Client: A phenylalanine flanked by acidic residues stands out at this site on the target, a DUF7344 domain-containing protein from Halomarina.

The target sequence is: MTRPQPSAATVKSPTASHRAISLDDLFEVLSSEWRRRAVRALSTRSEATTAEEFVDTLHAEHGTTTDRSETRLAFHHNHLPRLAQYGIVEYDRETGLVGPGENLSEAASSLAAVAEDGSTPRVEH

The starting minibinder is: PPPSLADKQMGLFYLQLVEAGPKLSEAVAEGIRRLIRRYEHDRSRAARAFVRFLRSVLRDAEEKLAAQQ

Predicted structure:
Amino acid sequence: MTRPQPSAATVKSPTASHRAISLDDLFEVLSSEWRRRAVRALSTRSEATTAEEFVDTLHAEHGTTTDRSETRLAFHHNHLPRLAQYGIVEYDRETGLVGPGENLSEAASSLAAVAEDGSTPRVEH
Amino acid sequence: PPPSLADKQMGLFYLQLVEAGPKLSEAVAEGIRRLIRRYEHDRSRAARAFVRFLRSVLRDAEEKLAAQQ
């Protein structure tokens, strides 16, 4: 059964100033494995945390060989600003808090959609 | 030329397949490689972003395939 939702696409006066994210914007955002991991994590745990705690949790969960301090720097200088640019996260540099942005659910849906209608997506050669 | 809508949607479809379940077919990785070859020489901003995206997804796909062996 399809869950009905009020259509945000027909709203004439949205409450937020972020524009809807385009496919090209999604490709820019999702071109990094770390940004994909971040989007998934926030969509699962929709609460604000410190950026340092958020990054440390991602680093621990993914068993990476990348140094933790290098990952923290990449998030601070690249990933969080990029996600914030597209309204996917809210990142307050003064408090160091990161939380879900207005476009998070659209970005997260591009990662998730696996065969909900009972069909397996096809790949052609 | 910039990527067609159909190819953009296929790129997202491949991402969703790579992100889904524990099993990945080699055909998905080959599909991603085909899209990369189609656009890798296009200088438009949209094509460059699309190719960067596809290469990142391909790395994840190749890692998943290797873990299945």
């Amino acid at each position: 059964m399809t869950r009905p939702q009020p259509s945000a696409a027909t709203v004439k006066s949205p409450t937020a100033s972020h524009r809807a994210i385009s496919l090209d914007d999604l490709f820019e955002v999702l071109s990094s494995e770390w940004r994909r991991r971040a989007v998934r994590a926030l969509s699962t745990r929709s609460e604000a945390t410190t950026a340092e705690e958020f990054v440390d949790t991602l680093h621990a969960e993914h068993g990476t060989t990348t140094d933790r301090s290098e990952t923290r720097l990449a998030f601070h200088h690249n990933h969080l600003p990029r996600l914030a640019q597209y309204g996917i996260v809210e990142y307050d540099r003064e408090t160091g808090l990161v939380g879900p942005g207005e476009n998070l659910s659209e970005a997260a849906s591009s990662l998730a959609a696996v065969a909900e209608d009972g069909s397996t997506p096809r790949v052609e050669h | 030329p910039p990527p067609s809508l159909a190819d953009k949607q296929m790129g997202l479809f491949y991402l969703q397949l790579v992100e889904a379940g524990p099993k990945l077919s080699e055909a998905v990785a080959e599909g991603i490689r085909r899209l990369i070859r189609r656009y890798e020489h296009d200088r438009s901003r949209a094509a460059r972003a699309f190719v960067r995206f596809l290469r990142s997804v391909l790395r994840d796909a190749e890692e998943k395939l290797a873990a299945q062996q």

How do they meet?

Consultant: Every structure here, and every gain, loss or tie in binding, is a computed estimate rather than a measurement. That phenylalanine, target Phe27, lies against Lys8 and Leu12 of binder helix 1 and Phe50 and Phe53 of binder helix 3. The target also presents acidic Asp24, Glu28 and Glu33, basic Arg36 and Arg40, and a stretch from Ser109 to Val114 that runs from helix into loop. Each trial mutates the best binder so far, called the reference.

Client: Real talk, is A46N+D60Q bad news for binding?

Consultant: No, good news: predicted binding rises. In helix 3, Ala46 only grazes target Asp24, whereas Asn46 hydrogen-bonds to it. Binder Asp60 forms a salt bridge with target Arg36 but sits near the like charge of Glu33. Neutral Gln60 hydrogen-bonds to Arg36 and rests against Glu33, probably easing repulsion. Binder Gln16 also gains contact with target Val114. Either mutation could be responsible, and both are carried forward.

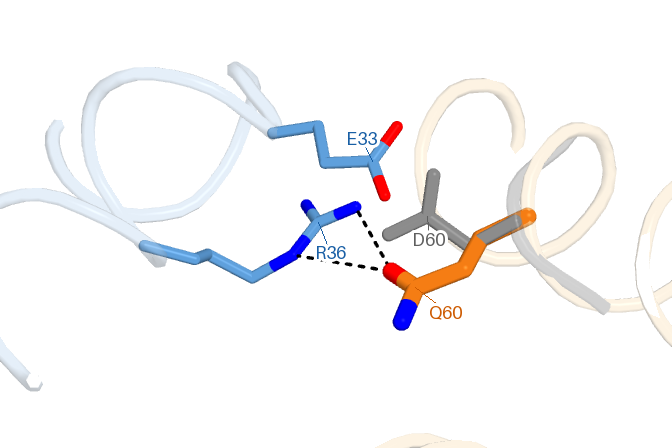
D60Q with target Glu33 and Arg36, showing the old side chain in gray, the new one in orange and target residues in blue. These views use one predicted model apiece and draw its polar contacts as dashes; the discussion ignores those that don't recur across predictions.

Client: How does F13Y look for binding?

Consultant: Promising: modelled binding improves. This helix 1 position touches target Val114 with either ring. Tyrosine adds a hydroxyl, which may suit a partly exposed spot, but no new contact explains the gain. Tyr13 joins the reference.

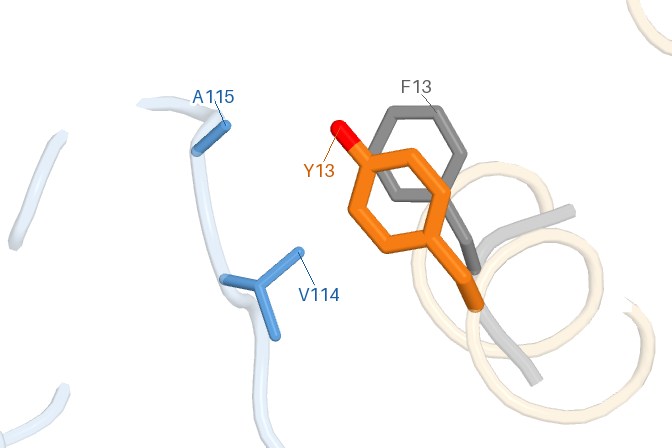
F13Y with target Val114 and Ala115.

Client: Compared with the reference, does K8R+Q16Y improve binding?

Consultant: No, predicted binding declines. In helix 1, Arg8 keeps the lysine's contacts with target Leu23 and Phe27 and its salt bridge to Asp24. Tyr16 lies against target Val114 and Ala115 but lacks the glutamine's hydrogen bond to the Ser110 backbone. That loss is the likelier cause, though the trial does not separate the mutations. Neither is kept.

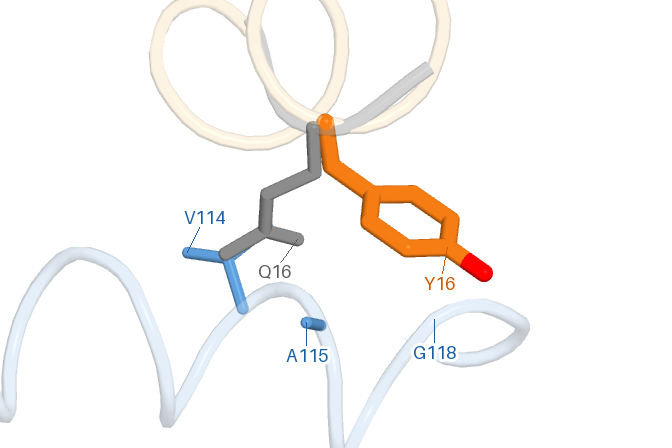
Q16Y with target Val114, Ala115 and Gly118, the old binder superimposed on the new pose.

Client: Pick the word for binding with Y13W: stronger or weaker?

Consultant: Weaker, and by a wide margin in the prediction. Tryptophan touches target Val114 just as tyrosine does, so the contacts do not explain the drop. Its double ring may be too bulky beside this target loop. Tyr13 stays.

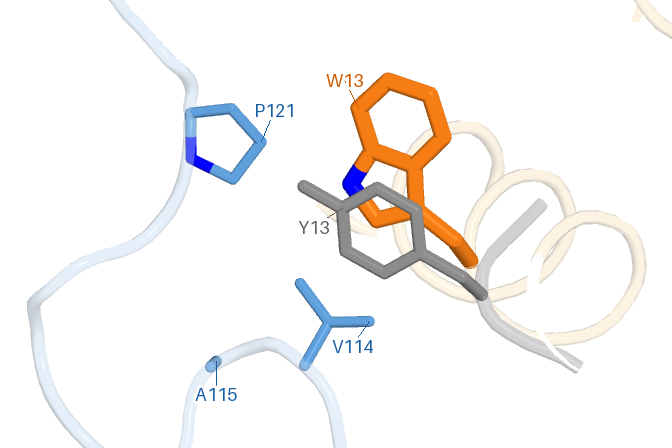
Y13W with target Val114, Ala115 and Pro121.

Client: Describe how P22V+V28T binds compared with the reference.

Consultant: It is predicted to bind more tightly. Binder position 22 is in a loop and 28 is in helix 2, and neither has a lasting target contact before or after. Binder Glu19 does gain contact with target Leu111. The effect may be indirect, perhaps through how the helices settle once a rigid proline is gone and a valine becomes polar. Both mutations enter the reference.

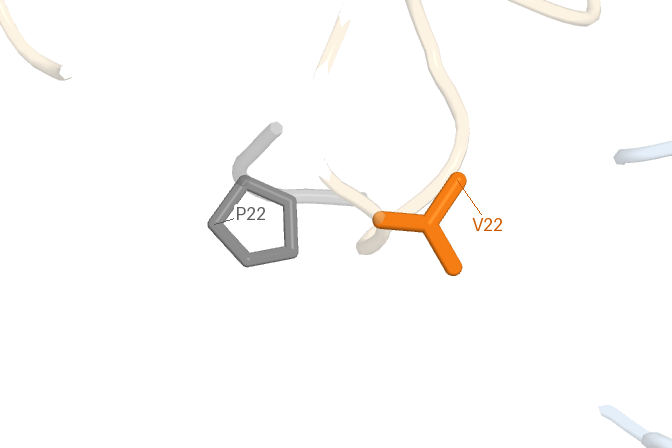
P22V, with the old binder superimposed on the new pose and no target residue near enough to draw.

Client: Is K8F+V57E bad news for binding?

Consultant: Yes, predicted binding suffers badly, and the binder cannot be placed reliably. Phenylalanine at 8 cannot form the lysine's salt bridge with target Asp24. Val57, in helix 3, only brushes target Arg36, and a charge there might disturb the binder's own packing. Either could do the damage, and both are dropped.

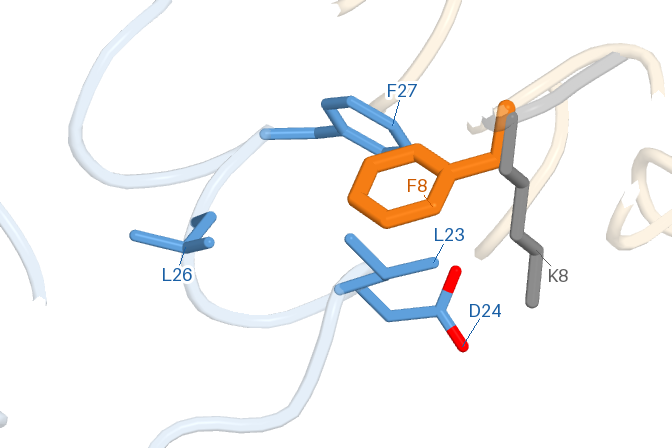
K8F with target Leu23, Asp24, Leu26 and Phe27, the variant superimposed on the earlier design's pose.

Client: How does L15V+F53M look?

Consultant: Poor; computed binding deteriorates. Leu15, in helix 1, sits against target Arg36 and Leu111, which the shorter valine hardly reaches. Met53 still meets target Phe27, Leu30 and Ser31, though with a flexible chain in place of a flat ring. Binder Ser56 loses its packing against target Ser31 and its backbone hydrogen bond to Arg36, and binder Glu19 leaves Leu111. The pair seems to loosen the fit, and the reference stands.

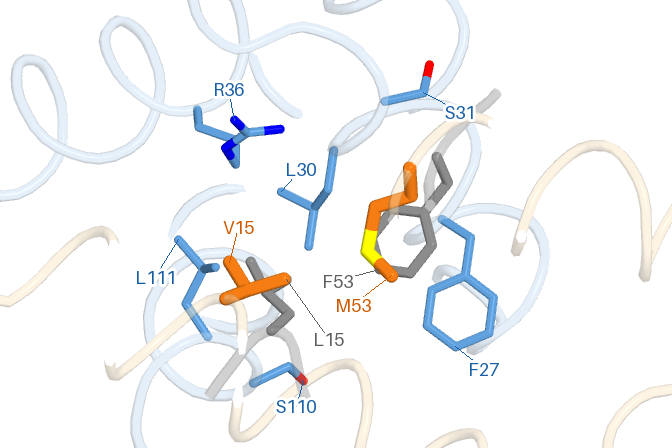
F53M and L15V with target Phe27, Leu30, Ser31, Arg36, Ser110 and Leu111.

Client: Does F53W improve binding over the reference?

Consultant: No, predicted binding declines sharply, leaving no dependable pose. This mutation comes alone, so it shows that position 53 itself is sensitive. The space among target Phe27, Leu30 and Ser31 probably fits a phenyl ring too closely to accept tryptophan. Phe53 stays.

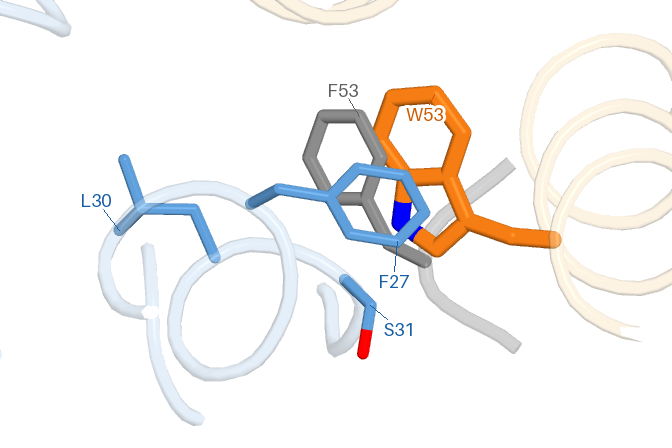
F53W with target Phe27, Leu30 and Ser31.

Client: Stronger or weaker with Q16M+N46Y?

Consultant: Much weaker, as modelled. Met16 touches target Ala115, giving up the glutamine's hydrogen bond to Ser110 and contact with Val114. Tyr46 still leans on target Asp24 but no longer hydrogen-bonds to it. The binder shifts, its Glu19 leaving target Leu111 and its Ser56 losing the backbone bond to Arg36. The two amides plausibly hold the binder in register, and both are retained.

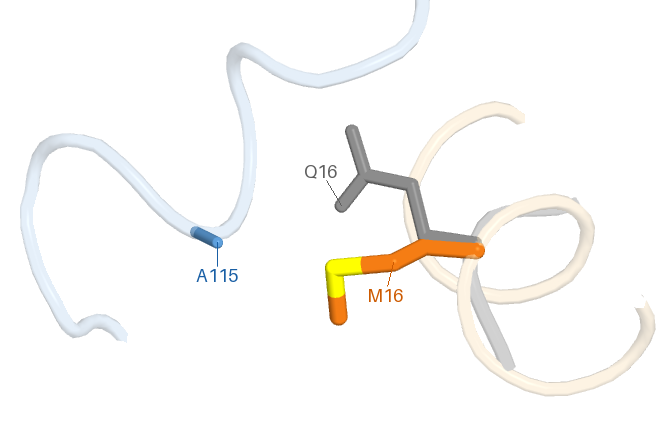
Q16M with target Ala115, the old binder superimposed on the new pose.

Client: How does G21A+Q60D bind relative to the reference?

Consultant: It is expected to bind far more weakly, and its placement is uncertain. Asp60 would put a negative charge back near target Glu33. Binder Gly21 has no stable target contact, but its loop may need a backbone shape that alanine disfavors. The starting design docks with Asp60 present, so that charge may not be the whole explanation. Neither mutation is kept.

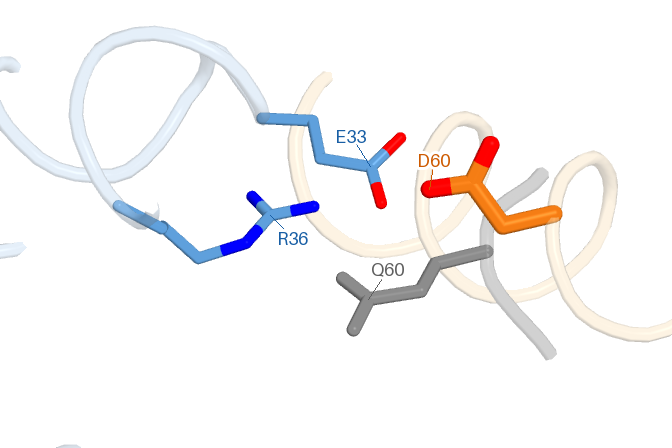
Q60D with target Glu33 and Arg36, the variant superimposed on the earlier design's pose.

Client: Real talk, is R45L bad news?

Consultant: No, it's neutral news: predicted binding is about the same. Neither arginine nor leucine at this helix 3 position engages the target consistently, which probably explains why the charge matters little. The reference keeps Arg45.

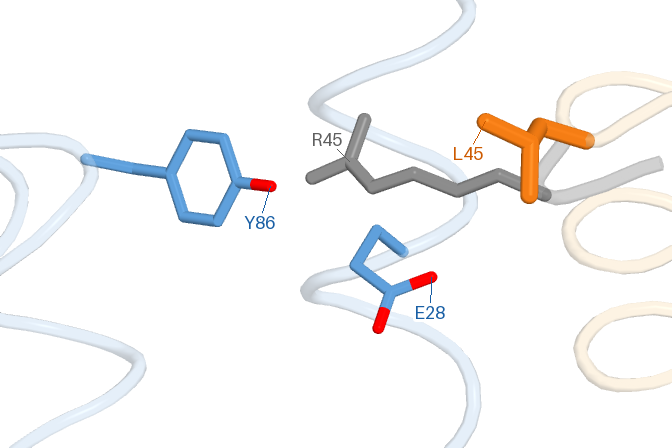
R45L with target Glu28 and Tyr86.

Client: How does F53I+V57Q look for binding?

Consultant: Very poor; modelled binding falls steeply, with no trustworthy pose. Branched isoleucine is unlikely to cover target Phe27, Leu30 and Ser31 as the ring does, while glutamine puts a polar group where Val57 only skims target Arg36. The blame cannot be divided, and both are discarded.

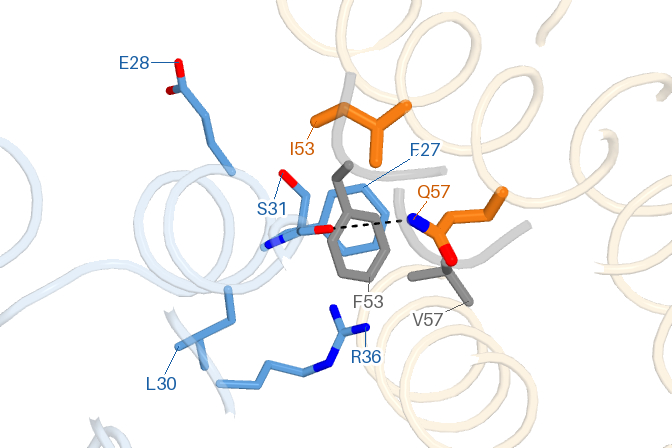
F53I and V57Q with target Phe27, Glu28, Leu30, Ser31 and Arg36.

Client: Against the reference, is binding improved with K8H?

Consultant: No, it declines greatly in the prediction. His8 still touches target Leu23 and Phe27, but it is shorter and mostly uncharged, and the salt bridge to Asp24 disappears. Binder Leu12, Glu19 and Ser56 also lose their packing against target Leu23, Leu111 and Ser31, respectively. Position 8 appears to need reach and positive charge as well as nonpolar contact. Lys8 stays.

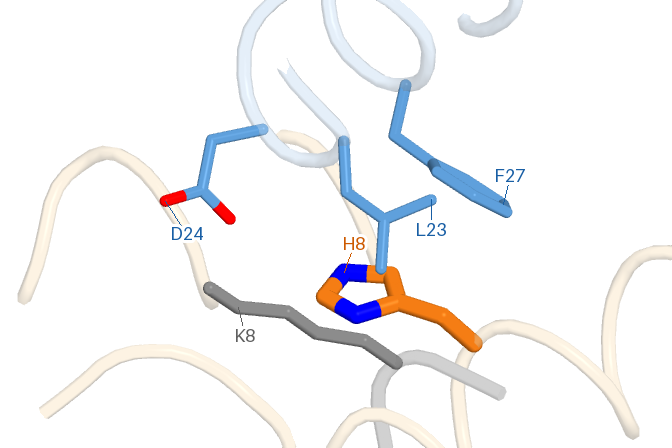
K8H with target Leu23, Asp24 and Phe27.

Client: Pick the word for L5W+Q16L: stronger or weaker?

Consultant: Weaker, by prediction. In helix 1, Trp5 settles against target Leu23, which Leu5 scarcely reaches. Leu16 meets target Ala113 instead of Val114, and its side chain cannot hydrogen-bond to Ser110. Binder Glu19 again leaves target Leu111, and binder Ser56 loses its backbone bond to Arg36. The added nonpolar contact apparently does not repay these losses, so neither mutation is adopted.

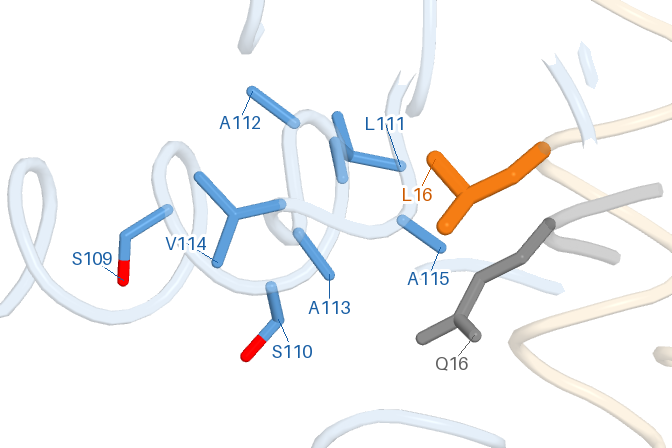
Q16L with the target stretch from Ser109 through Ala115.

Client: Describe how F50Y binds compared with the reference.

Consultant: It is predicted to bind much as the reference does. Either ring rests on target Phe27, and the extra hydroxyl seems to be accommodated without finding a partner. Phe50 remains.

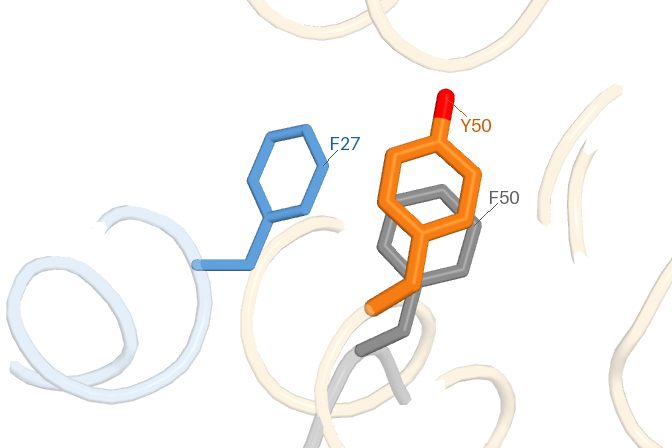
F50Y with target Phe27.

Client: Is R45V bad news for binding?

Consultant: No, computed binding is essentially level. Valine, like arginine, makes no lasting target contact here. Binder Glu19 loses its contact with target Leu111 at no clear cost, which suggests that this contact alone is not decisive. Arg45 stays.

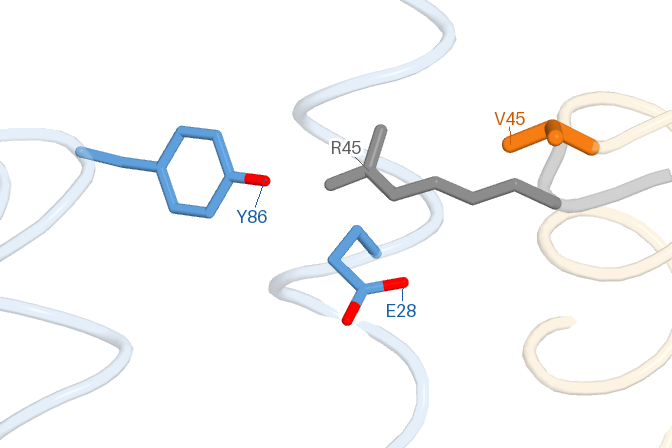
R45V with target Glu28 and Tyr86.

Client: How does F50L+V57E look?

Consultant: Poor; predicted binding deteriorates severely. Leu50 still touches target Phe27, while Glu57 forms no stable contact, even with the oppositely charged target Arg36. Binder Leu12 comes away from target Leu23 and Phe27, and binder Glu19 from Leu111. The smaller residue at 50, the charge at 57 or both may unsettle how the helices sit together. Neither is kept.

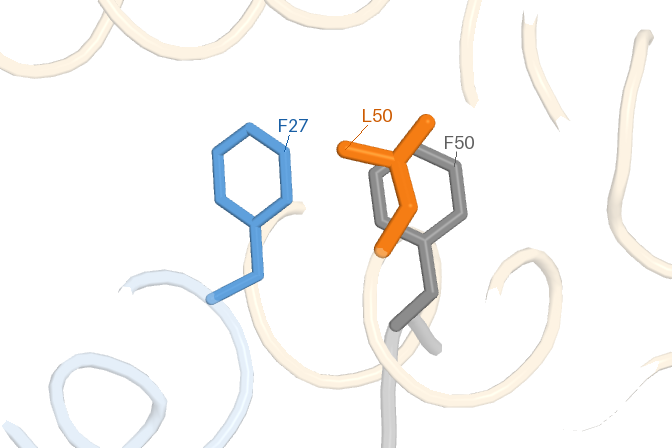
F50L with target Phe27.

Client: Does E63P improve on the reference?

Consultant: No, modelled binding is on a par. Proline removes the like charge near target Glu33 and makes no lasting contact itself. Binder Leu12 trades target Leu23 and Phe27 for Ser110, and binder Ala49 gains contact with target Glu28. Any relief from repulsion may be offset by proline distorting helix 3. Glu63 stays.

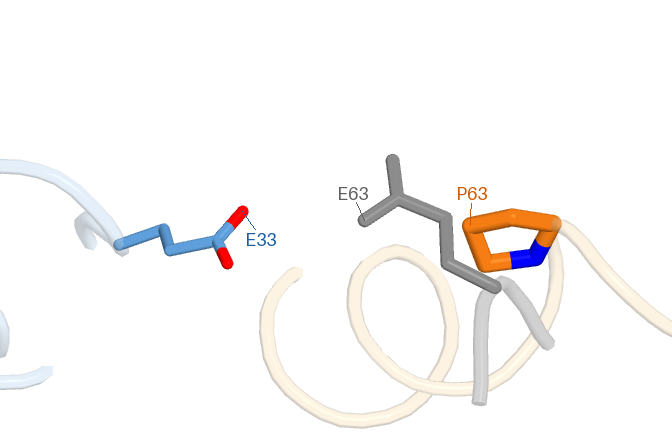
E63P with target Glu33.

Client: Which design comes out best overall?

Consultant: The one carrying F13Y+P22V+V28T+A46N+D60Q. It is predicted to bind far better than the start, with a confidently modelled interface.

Its sequence is: PPPSLADKQMGLYYLQLVEAGVKLSEATAEGIRRLIRRYEHDRSRNARAFVRFLRSVLRQAEEKLAAQQ

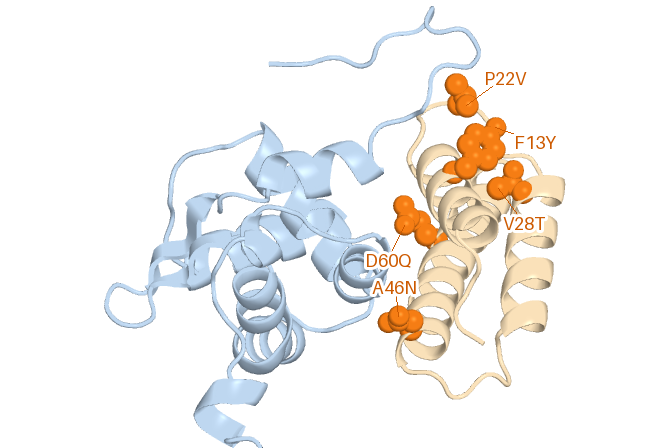
The whole final complex, with the target in pale blue, the binder in pale orange and side chains that differ from the start as orange spheres.

Client: So what does this target want from a binder?

Consultant: The predictions favor a close nonpolar fit around target Phe27, supplied by binder Leu12, Phe50, Phe53 and the stem of Lys8. Position 53 does best with phenylalanine, while 50 also accepts tyrosine. Position 8 favors a long, positive side chain that reaches target Asp24, and Leu15 has the length to meet target Arg36 and Leu111.

Around that core they favor neutral hydrogen bonders: binder Gln16 to the target's Ser110 backbone, Asn46 to target Asp24, Ser56 to target Ser31 and Arg36, and Gln60 to Arg36 beside acidic Glu33. Binder Glu19 adds a salt bridge to target Arg40. Tyrosine is the preferred ring at 13, and Val22 with Thr28 appears to help indirectly. Position 45 is tolerant.

The predictions argue most directly against tryptophan at 13 or 53 and histidine at 8. Replacing Gln16, making Val57 polar, or restoring Asp60 alongside Ala21 also fares poorly, though that evidence comes only from paired mutations.